# Fitting a nanobody to the helix and strands of an ABM domain

A tryptophan on a β-strand is the bulkiest residue of this site on an ABM domain-containing protein from Actinomycetes. Nearby, a helix presents a mixture of aliphatic and charged side chains, then ends in a short loop that leads into another strand.

Target sequence: MDRPCTLTSWRVLPGQVDAFLDTARQLAEVLRQLPGAPGNLTLIQSVEDPAVFHSIGWFHSEGELEAMRRDTAARQLLEHLVTLSAECRPSAHRVIYPDR

The binder is a nanobody of 118 residues, with this starting sequence: QVQLVESGGGLVQAGGSLRLSCAASGSTSSIGSMGWYRQAPGKQRDFLAVIKRDGSTDYADSVKGRFTISRDNAKNTAYLQMNSLKVEDTAVYYCAAIQFVGIPSQYWGQGTQVTVSS

Predicted structure:
């Protein structure tokens, strides 16, 4: 059970939420097209602070994660998400208890 | 580990110009985009301009045509040329840089004050 996932916390700048969501949808599409098993992106928004989001990238292997990190379109879209944000706190994790 | 230092702020009359600089130091080899933002008293931080390593740029509508972002990749320095300044441009101006080392990391400077008097 050593499937990698990424968790990134975002605070989106005022007036930029629509652009952020659009960019995240494009990133999700790029992840689905990566070689091997499809990547998946979960994006959640805080109910207490609508500017706060958390994204979870789900990968089947370290190879898929590395493919995303080297993919030009994915890197450009991630960079754009960061430019739309006041804060970005990325972290890498492994799945311990998947509920599926 | 990237440090950013802004300079060039100060007091200027409306209609005037200023040029801000943002020098990056430390582990600068993977810096991608550099950008400028501002925060006026009592307001949230606003995006102004971003420049990618390849030189492509984007601007907020509020400053398009008046502000120009540029960079010198050899010096790891970004610049913001601000023309036709207005009283509403009064704010603390922040530089940010994005570094990719496996994952994106965002770094901020401490800010430089720009005050536009009427």
């Amino acid at each position: 059970m050593d499937r990698p996932c990424t968790l990134t916390s975002w605070r989106v700048l005022p007036g930029q939420v629509d652009a952020f969501l659009d960019t995240a949808r494009q990133l999700a599409e790029v992840l689905r097209q990566l070689p091997g098993a499809p990547g998946n992106l979960t994006l959640i928004q805080s109910v207490e602070d609508p500017a706060v989001f958390h994204s979870i990238g789900w990968f089947h292997s370290e190879g898929e994660l590395e493919a995303m990190r080297r993919d030009t379109a994915a890197r450009q879209l991630l960079e754009h998400l960061v430019t739309l944000s006041a804060e970005c706190r990325p972290s890498a994790h492994r799945v311990i208890y998947p509920d599926r | 580990q990237v440090q950013l230092v802004e300079s060039g702020g100060g007091l200027v009359q409306a209609g005037g110009s200023l040029r801000l600089s943002c020098a990056a130091s430390g582990s600068t080899s993977s810096i991608g985009s550099m950008g400028w933002y501002r925060q006026a008293p009592g307001k949230q931080r606003d995006f102004l301009a971003v420049i990618k390593r390849d030189g492509s740029t984007d601007y907020a509508d509020s400053v398009k045509g008046r502000f120009t972002i540029s960079r010198d990749n050899a010096k790891n320095t970004a610049y913001l040329q601000m023309n036709s300044l207005k009283v509403e441009d009064t704010a603390v101006y922040y530089c940010a840089a994005i570094q990719f080392v496996g994952i994106p990391s965002q770094y901020w400077g401490q800010g430089t004050q720009v005050t536009v008097s009427s």

All structures and binding outcomes here come from computation, not experiment. Residues are numbered sequentially along each chain, without an antibody numbering scheme.

At the outset, the nanobody's CDR3 loop lies against the target's helix from Arg75 to Val82 and reaches Pro90, while its framework meets target Leu13, Pro14, Thr83 and Ala86. Each trial makes one substitution in the current lead, meaning the best nanobody so far, and is judged against it.

## 1. Ile103 to Arg

In the Ile103 to Arg variant, predicted binding is about as strong as in the starting design. This CDR3 isoleucine rests against target Pro90. Arginine keeps that contact and adds a hydrogen bond to the proline's backbone, but packing is lost between binder Phe100 and target Glu79, and between binder Trp108 and target Ala86. The gain and losses may cancel, and isoleucine stays.

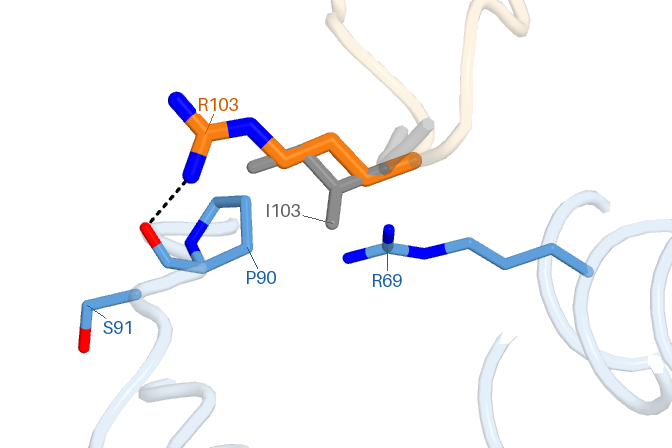
Ile103 to Arg, with the old side chain in gray, the new one in orange, and target Arg69, Pro90 and Ser91 in blue. Dashes in these pictures mark polar contacts in a single prediction; the description keeps to bonds found in a majority of the models.

## 2. Gln106 to Leu

Gln106 to Leu is classed as strongly affinity-reducing in the prediction. The CDR3 glutamine lies against target Val82 and hydrogen-bonds to the backbone of Val82 and Ser85, where the helix ends. With leucine, the nanobody cannot be placed reliably on the target. A helix end exposes carbonyl oxygens, which a hydrocarbon side chain may cover without satisfying. The substitution is dropped.

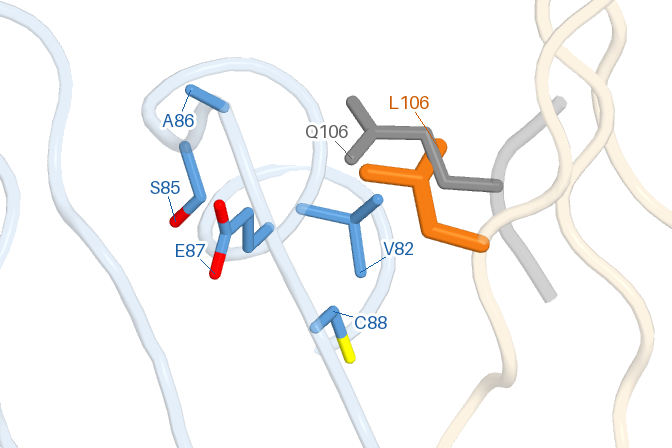
Gln106 to Leu, beside target Val82, Ser85 and Ala86.

## 3. Ile103 to Trp

With Ile103 to Trp, predicted binding improves on the current lead. The indole retains isoleucine's contact with target Pro90 and also reaches Thr6. Meanwhile binder Gln106 loses its hydrogen bonds to the target backbone, and binder Trp108 leaves target Ala86. The broad ring may cover this surface better, although the shifts elsewhere make the cause uncertain. Trp103 is carried forward.

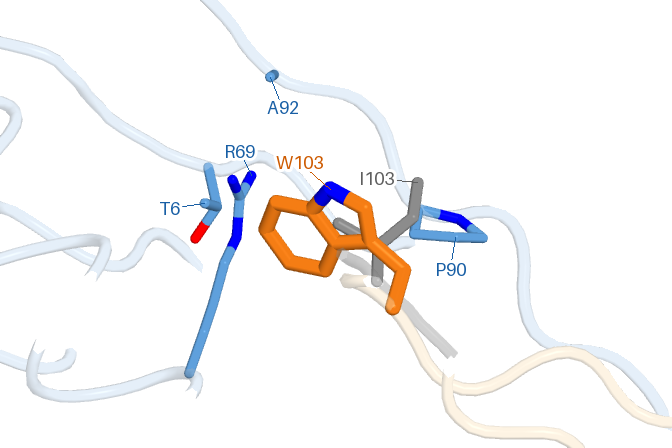
Ile103 to Trp, with target Thr6, Arg69, Pro90 and Ala92.

## 4. Ile98 to Glu

The Ile98 to Glu variant is predicted to bind far more weakly than the current lead. Ile98, in CDR3, sits against target Glu79 and Val82, about one helical turn apart. Glutamate would put a negative charge next to an acid and a nonpolar side chain, a likely reason why no dependable bound arrangement emerges. Isoleucine is retained.

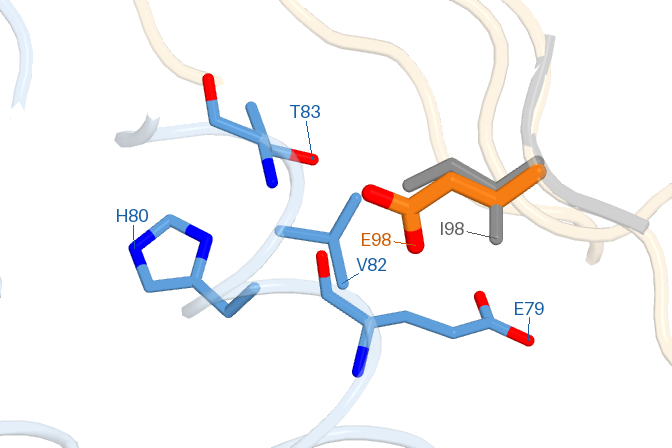
Ile98 to Glu, laid onto the earlier design's pose, with target Glu79, His80, Val82 and Thr83.

## 5. Gly102 to Phe

Gly102 to Phe is computed to be roughly affinity-neutral. In the current lead this CDR3 glycine only grazes target Arg69, and phenylalanine does no more. Binder Phe100 gains a backbone hydrogen bond to target Arg75, while binder Phe47 loses contact with target Thr83. The added ring apparently finds little to cover, and it is not adopted.

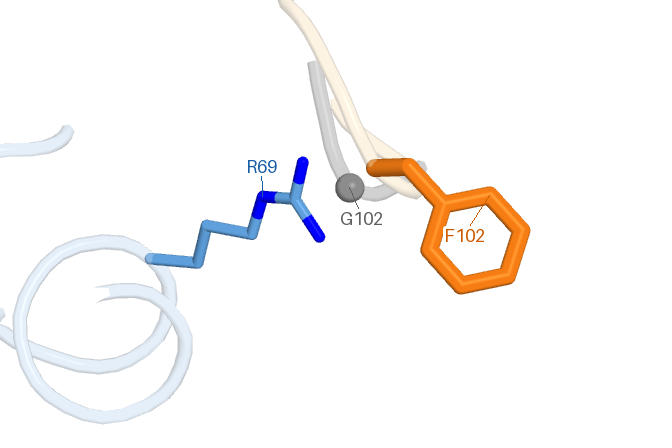
Gly102 to Phe, near target Arg69.

## 6. Trp103 to Glu

After Trp103 to Glu, modelled binding persists almost unchanged. Glutamate still lies against target Pro90 but no longer reaches Thr6. Binder Gln106 recovers its hydrogen bonds to the backbone of target Val82 and Ser85, and binder Phe100 comes away from target Glu79. The restored bonds may compensate for the lost packing, a reminder that one substitution can rearrange contacts along a whole loop. The current lead keeps tryptophan.

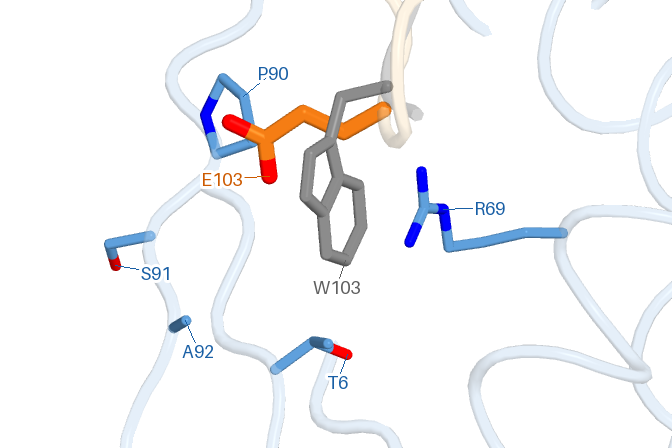
Trp103 to Glu, with target Thr6, Arg69 and Pro90 through Ala92.

## 7. Pro104 to Ser

In the Pro104 to Ser variant, the predicted association is far weaker than in the current lead. This CDR3 proline presses against target Val82, whereas the serine variant has no reliable placement. Proline both offers a nonpolar ring and restricts the backbone, so serine may remove a contact and loosen the loop at once. Proline stays.

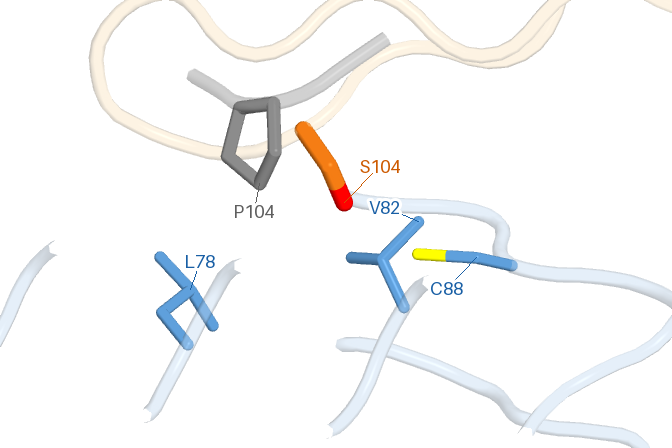
Pro104 to Ser, with target Leu78, Val82 and Cys88.

## 8. Pro104 to Glu

The prediction classes Pro104 to Glu as severely affinity-reducing. Proline's contact with target Val82 gives way to a complex too uncertain to describe. Glutamate is longer than serine yet also fares badly, which suggests that reach cannot replace the ring's rigidity or nonpolar surface. The current lead is unchanged.

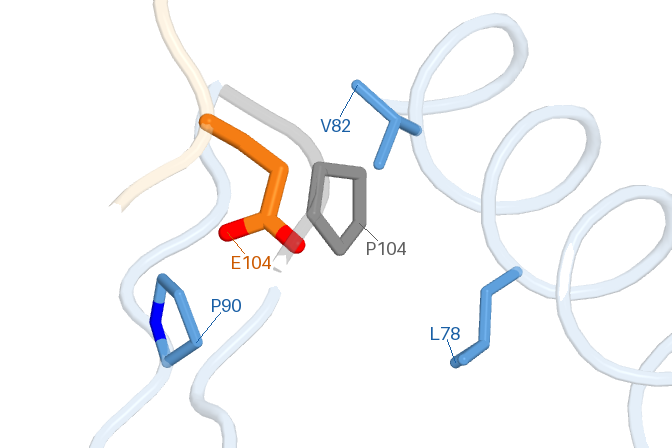
Pro104 to Glu, with target Leu78, Val82 and Pro90.

## 9. Trp103 to Leu

With Trp103 to Leu, computed binding deteriorates. Leucine holds on to target Pro90 and exchanges Thr6 for Ser91. Binder Ser33 gains packing against target Glu79, and binder Gln106 regains a hydrogen bond to the backbone of target Val82. These contacts do not explain the decline, since glutamate also gives up Thr6 at no evident cost. Tryptophan remains.

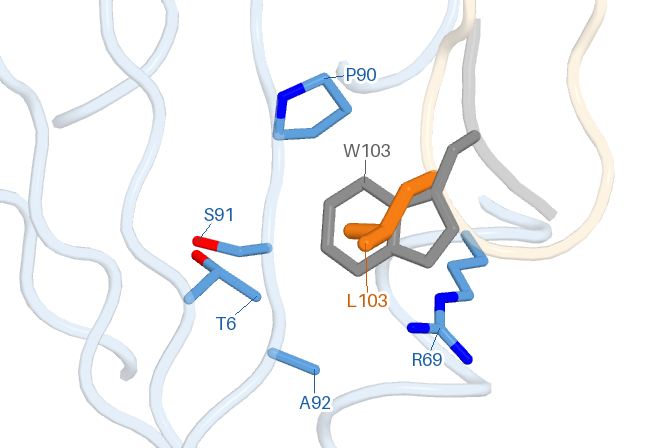
Trp103 to Leu, with target Thr6, Pro90 and Ser91.

## 10. Ile98 to Gly

The Ile98 to Gly variant is expected to hold the target far more weakly than the current lead does. Glycine removes the side chain that meets target Glu79 and Val82, and no trustworthy binding position is found. Because it adds no charge, repulsion alone cannot account for both losses at this position. Isoleucine's nonpolar bulk probably matters in itself, and it is kept.

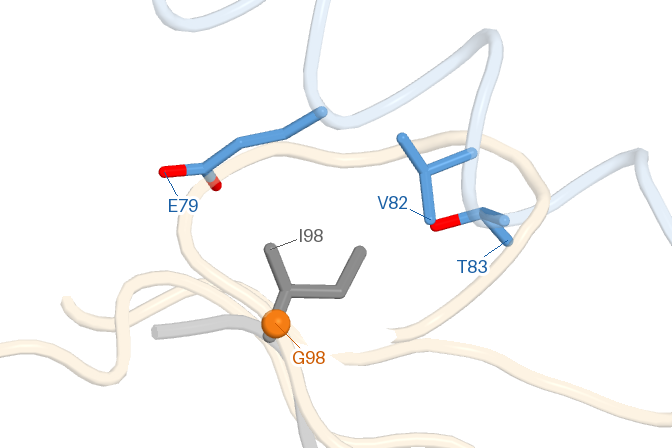
Ile98 to Gly, superimposed on the earlier design's pose, with target Glu79, Val82 and Thr83.

## 11. Val50 to Leu

Val50 to Leu is modelled as sharply affinity-reducing. Valine, in CDR2, fits against target Thr83; with leucine, the nanobody's position becomes uncertain. Both residues are hydrophobic, but leucine is longer and branches one carbon farther from the backbone. The space beside the threonine may be too snug for even this conservative substitution, so valine stays.

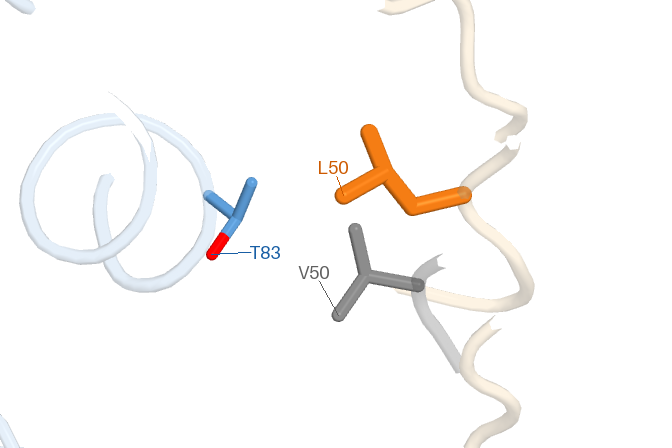
Val50 to Leu, beside target Thr83.

## 12. Lys52 to Arg

With Lys52 to Arg, predicted binding improves relative to the current lead. The CDR2 lysine has no consistent partner on the target, whereas arginine hydrogen-bonds to target His80. As the positive charge is conserved, the benefit probably comes from the longer reach and hydrogen-bonding geometry of the guanidinium group. Arg52 joins Trp103 in the current lead.

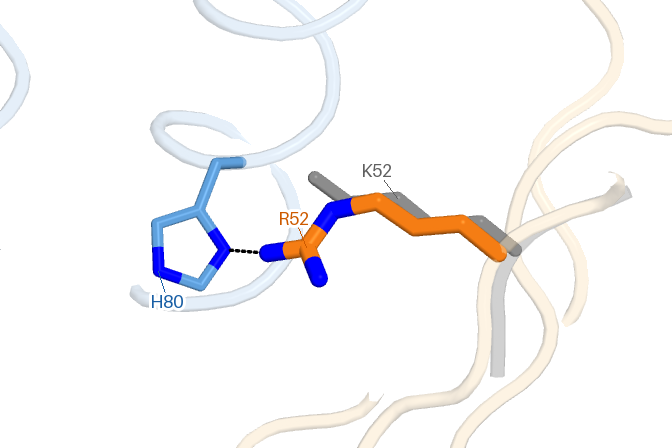
Lys52 to Arg, beside target His80.

## 13. Arg52 to Ser

In the Arg52 to Ser variant, modelled binding is weaker than in the current lead. Serine loses the hydrogen bond to target His80 and finds no lasting contact, presumably because it is too short. Binder Asp58 bonds to the histidine instead, and binder Tyr37 gains packing against target Thr83 as binder Phe47 loses it. These adjustments apparently cannot replace the arginine, which is retained.

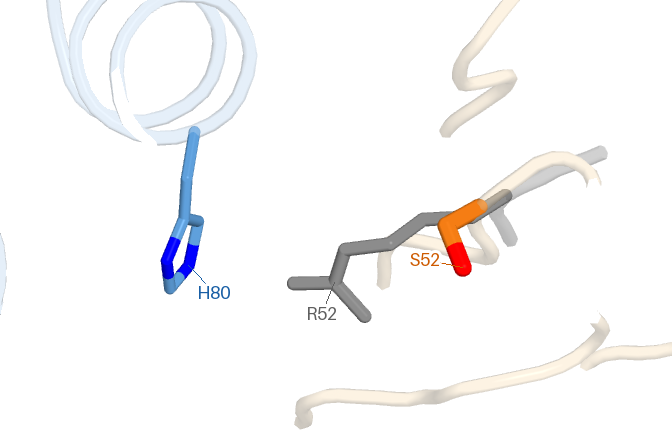
Arg52 to Ser, with target His80.

## 14. Gln106 to Arg

Gln106 to Arg is predicted to be affinity-enhancing. In the current lead, glutamine simply rests against target Val82. Arginine preserves that packing and hydrogen-bonds to the backbone of target Val82, Ser85 and Ala86. Its chemistry seems well matched to the end of a helix: the flexible stem can lie along the valine while the charged tip donates to exposed carbonyls. Arg106 is carried forward with Arg52 and Trp103.

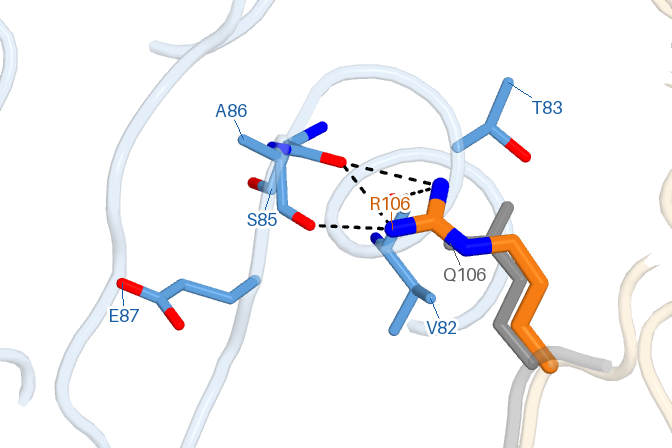
Gln106 to Arg, with target Val82, Thr83, Ser85, Ala86 and Glu87.

## 15. Arg106 to Tyr

After Arg106 to Tyr, computed binding deteriorates greatly. Arginine engages the backbone of target Val82, Ser85 and Ala86, but the tyrosine variant yields no credible complex. Tyrosine can donate a hydrogen bond, though only from the tip of a rigid ring. Together with the leucine result, this suggests that the position needs both flexibility and polar donors. Arginine stays.

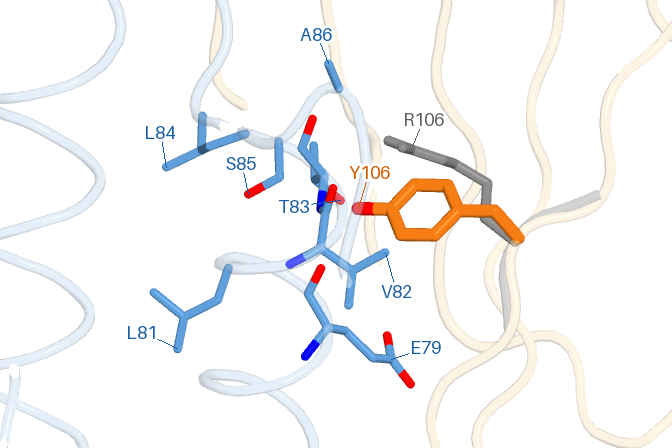
Arg106 to Tyr, laid onto the earlier design's pose, with target Glu79 and Leu81 through Ala86.

## 16. Gly102 to Ile

The Gly102 to Ile variant is predicted to bind about as strongly as the current lead. Like glycine, isoleucine merely brushes target Arg69. The backbone hydrogen bond from binder Phe100 to target Arg75 appears again, as it does with phenylalanine at 102, without a clear benefit. The position seems to lie at a tolerant edge of the interface, and glycine is kept.

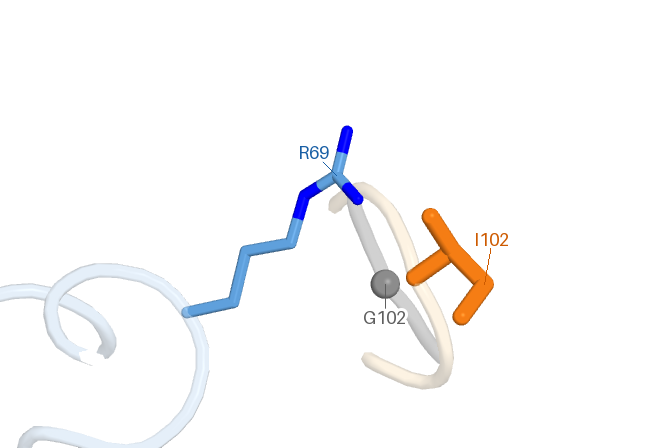
Gly102 to Ile, near target Arg69.

## 17. Ser33 to Ala

Ser33 to Ala is essentially affinity-neutral in the prediction. This CDR1 serine hydrogen-bonds to target Glu79 through its side chain and backbone, while alanine makes only glancing contact. Those bonds may be worth little on balance, since polar groups must give up water to form them. Serine remains in the current lead.

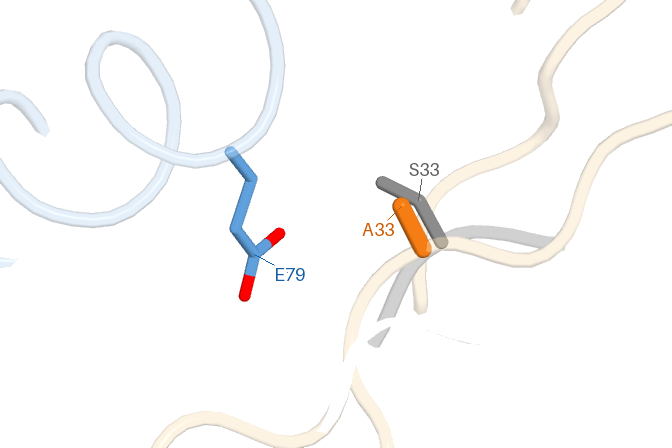
Ser33 to Ala, beside target Glu79.

## 18. Asp54 to His

With Asp54 to His, expected binding stays much the same. Aspartate and histidine alike scarcely reach target Gln76 from this CDR2 position. Exchanging a negative charge for an imidazole ring probably matters little so far out on the rim, and the substitution is not taken up.

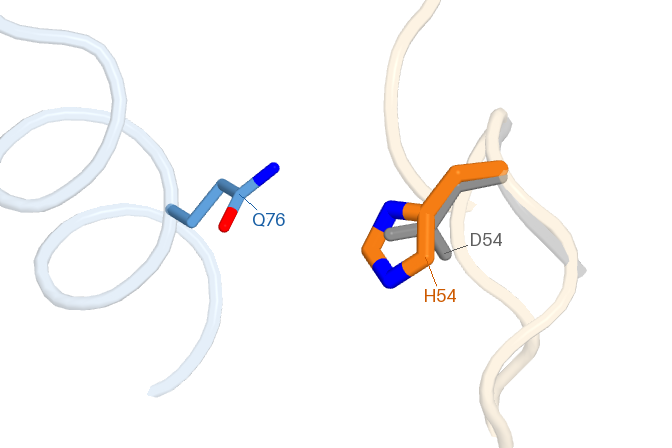
Asp54 to His, near target Gln76.

## 19. Trp103 to Gly

In the Trp103 to Gly variant, predicted binding is about as strong as in the current lead. By now the tryptophan lies against target Thr8, Trp10, Leu78 and Pro90, while glycine makes no persistent contact. The contacts do not explain why losing so much packing costs so little. The arginines at binder positions 52 and 106 may have made the ring dispensable, but no trial isolates that effect. Tryptophan is retained.

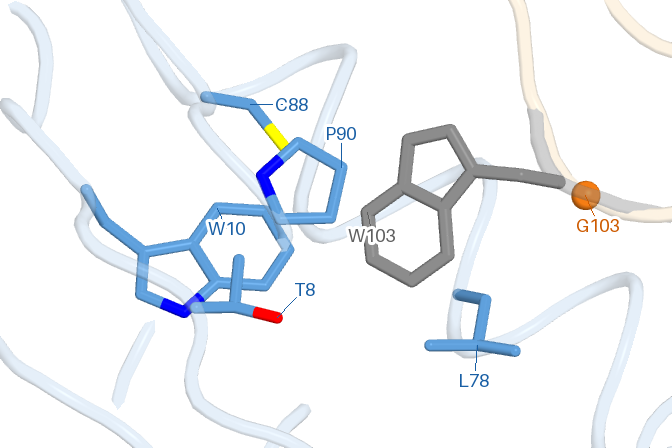
Trp103 to Gly, with target Thr8, Trp10, Leu78, Cys88 and Pro90.

## The resulting design

The best design combines Lys52 to Arg, Ile103 to Trp and Gln106 to Arg. It is predicted to bind far better than the starting nanobody, and its interface is modelled with confidence.

Final sequence: QVQLVESGGGLVQAGGSLRLSCAASGSTSSIGSMGWYRQAPGKQRDFLAVIRRDGSTDYADSVKGRFTISRDNAKNTAYLQMNSLKVEDTAVYYCAAIQFVGWPSRYWGQGTQVTVSS

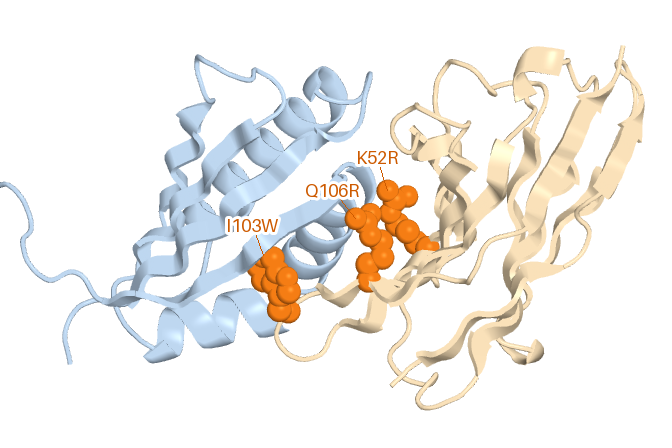
The whole final complex, with the target in pale blue, the binder in pale orange, and the side chains that differ from the start as orange spheres.

## What this target wants from a binder

The predictions favor a closely fitted nonpolar core against the target's helix. Binder Ile98 and Pro104 together cover target Leu78, Glu79 and Val82, and binder Val50 meets target Thr83. Every replacement tried at these positions is heavily penalized, so avoid adding charge or polarity, removing bulk, or even lengthening valine to leucine. Binder Tyr37, Phe47 and Phe100 surround this core with aromatic packing, although no trial tests them directly.

On either side of the core, the predictions favor long, flexible hydrogen-bond donors: arginine at binder position 52 for target His80, and arginine at 106 for the backbone where the helix ends. Lysine and serine do less well at 52, and leucine and tyrosine should be avoided at 106.

Binder position 103 follows no simple rule. Tryptophan is favored over isoleucine and leucine, yet glutamate and glycine each roughly match it in the designs where they are tried. Binder positions 33, 54 and 102 accept the substitutions tested without clear gain or loss, so the predictions leave room for variation there while the nonpolar core and its flanking arginines are preserved.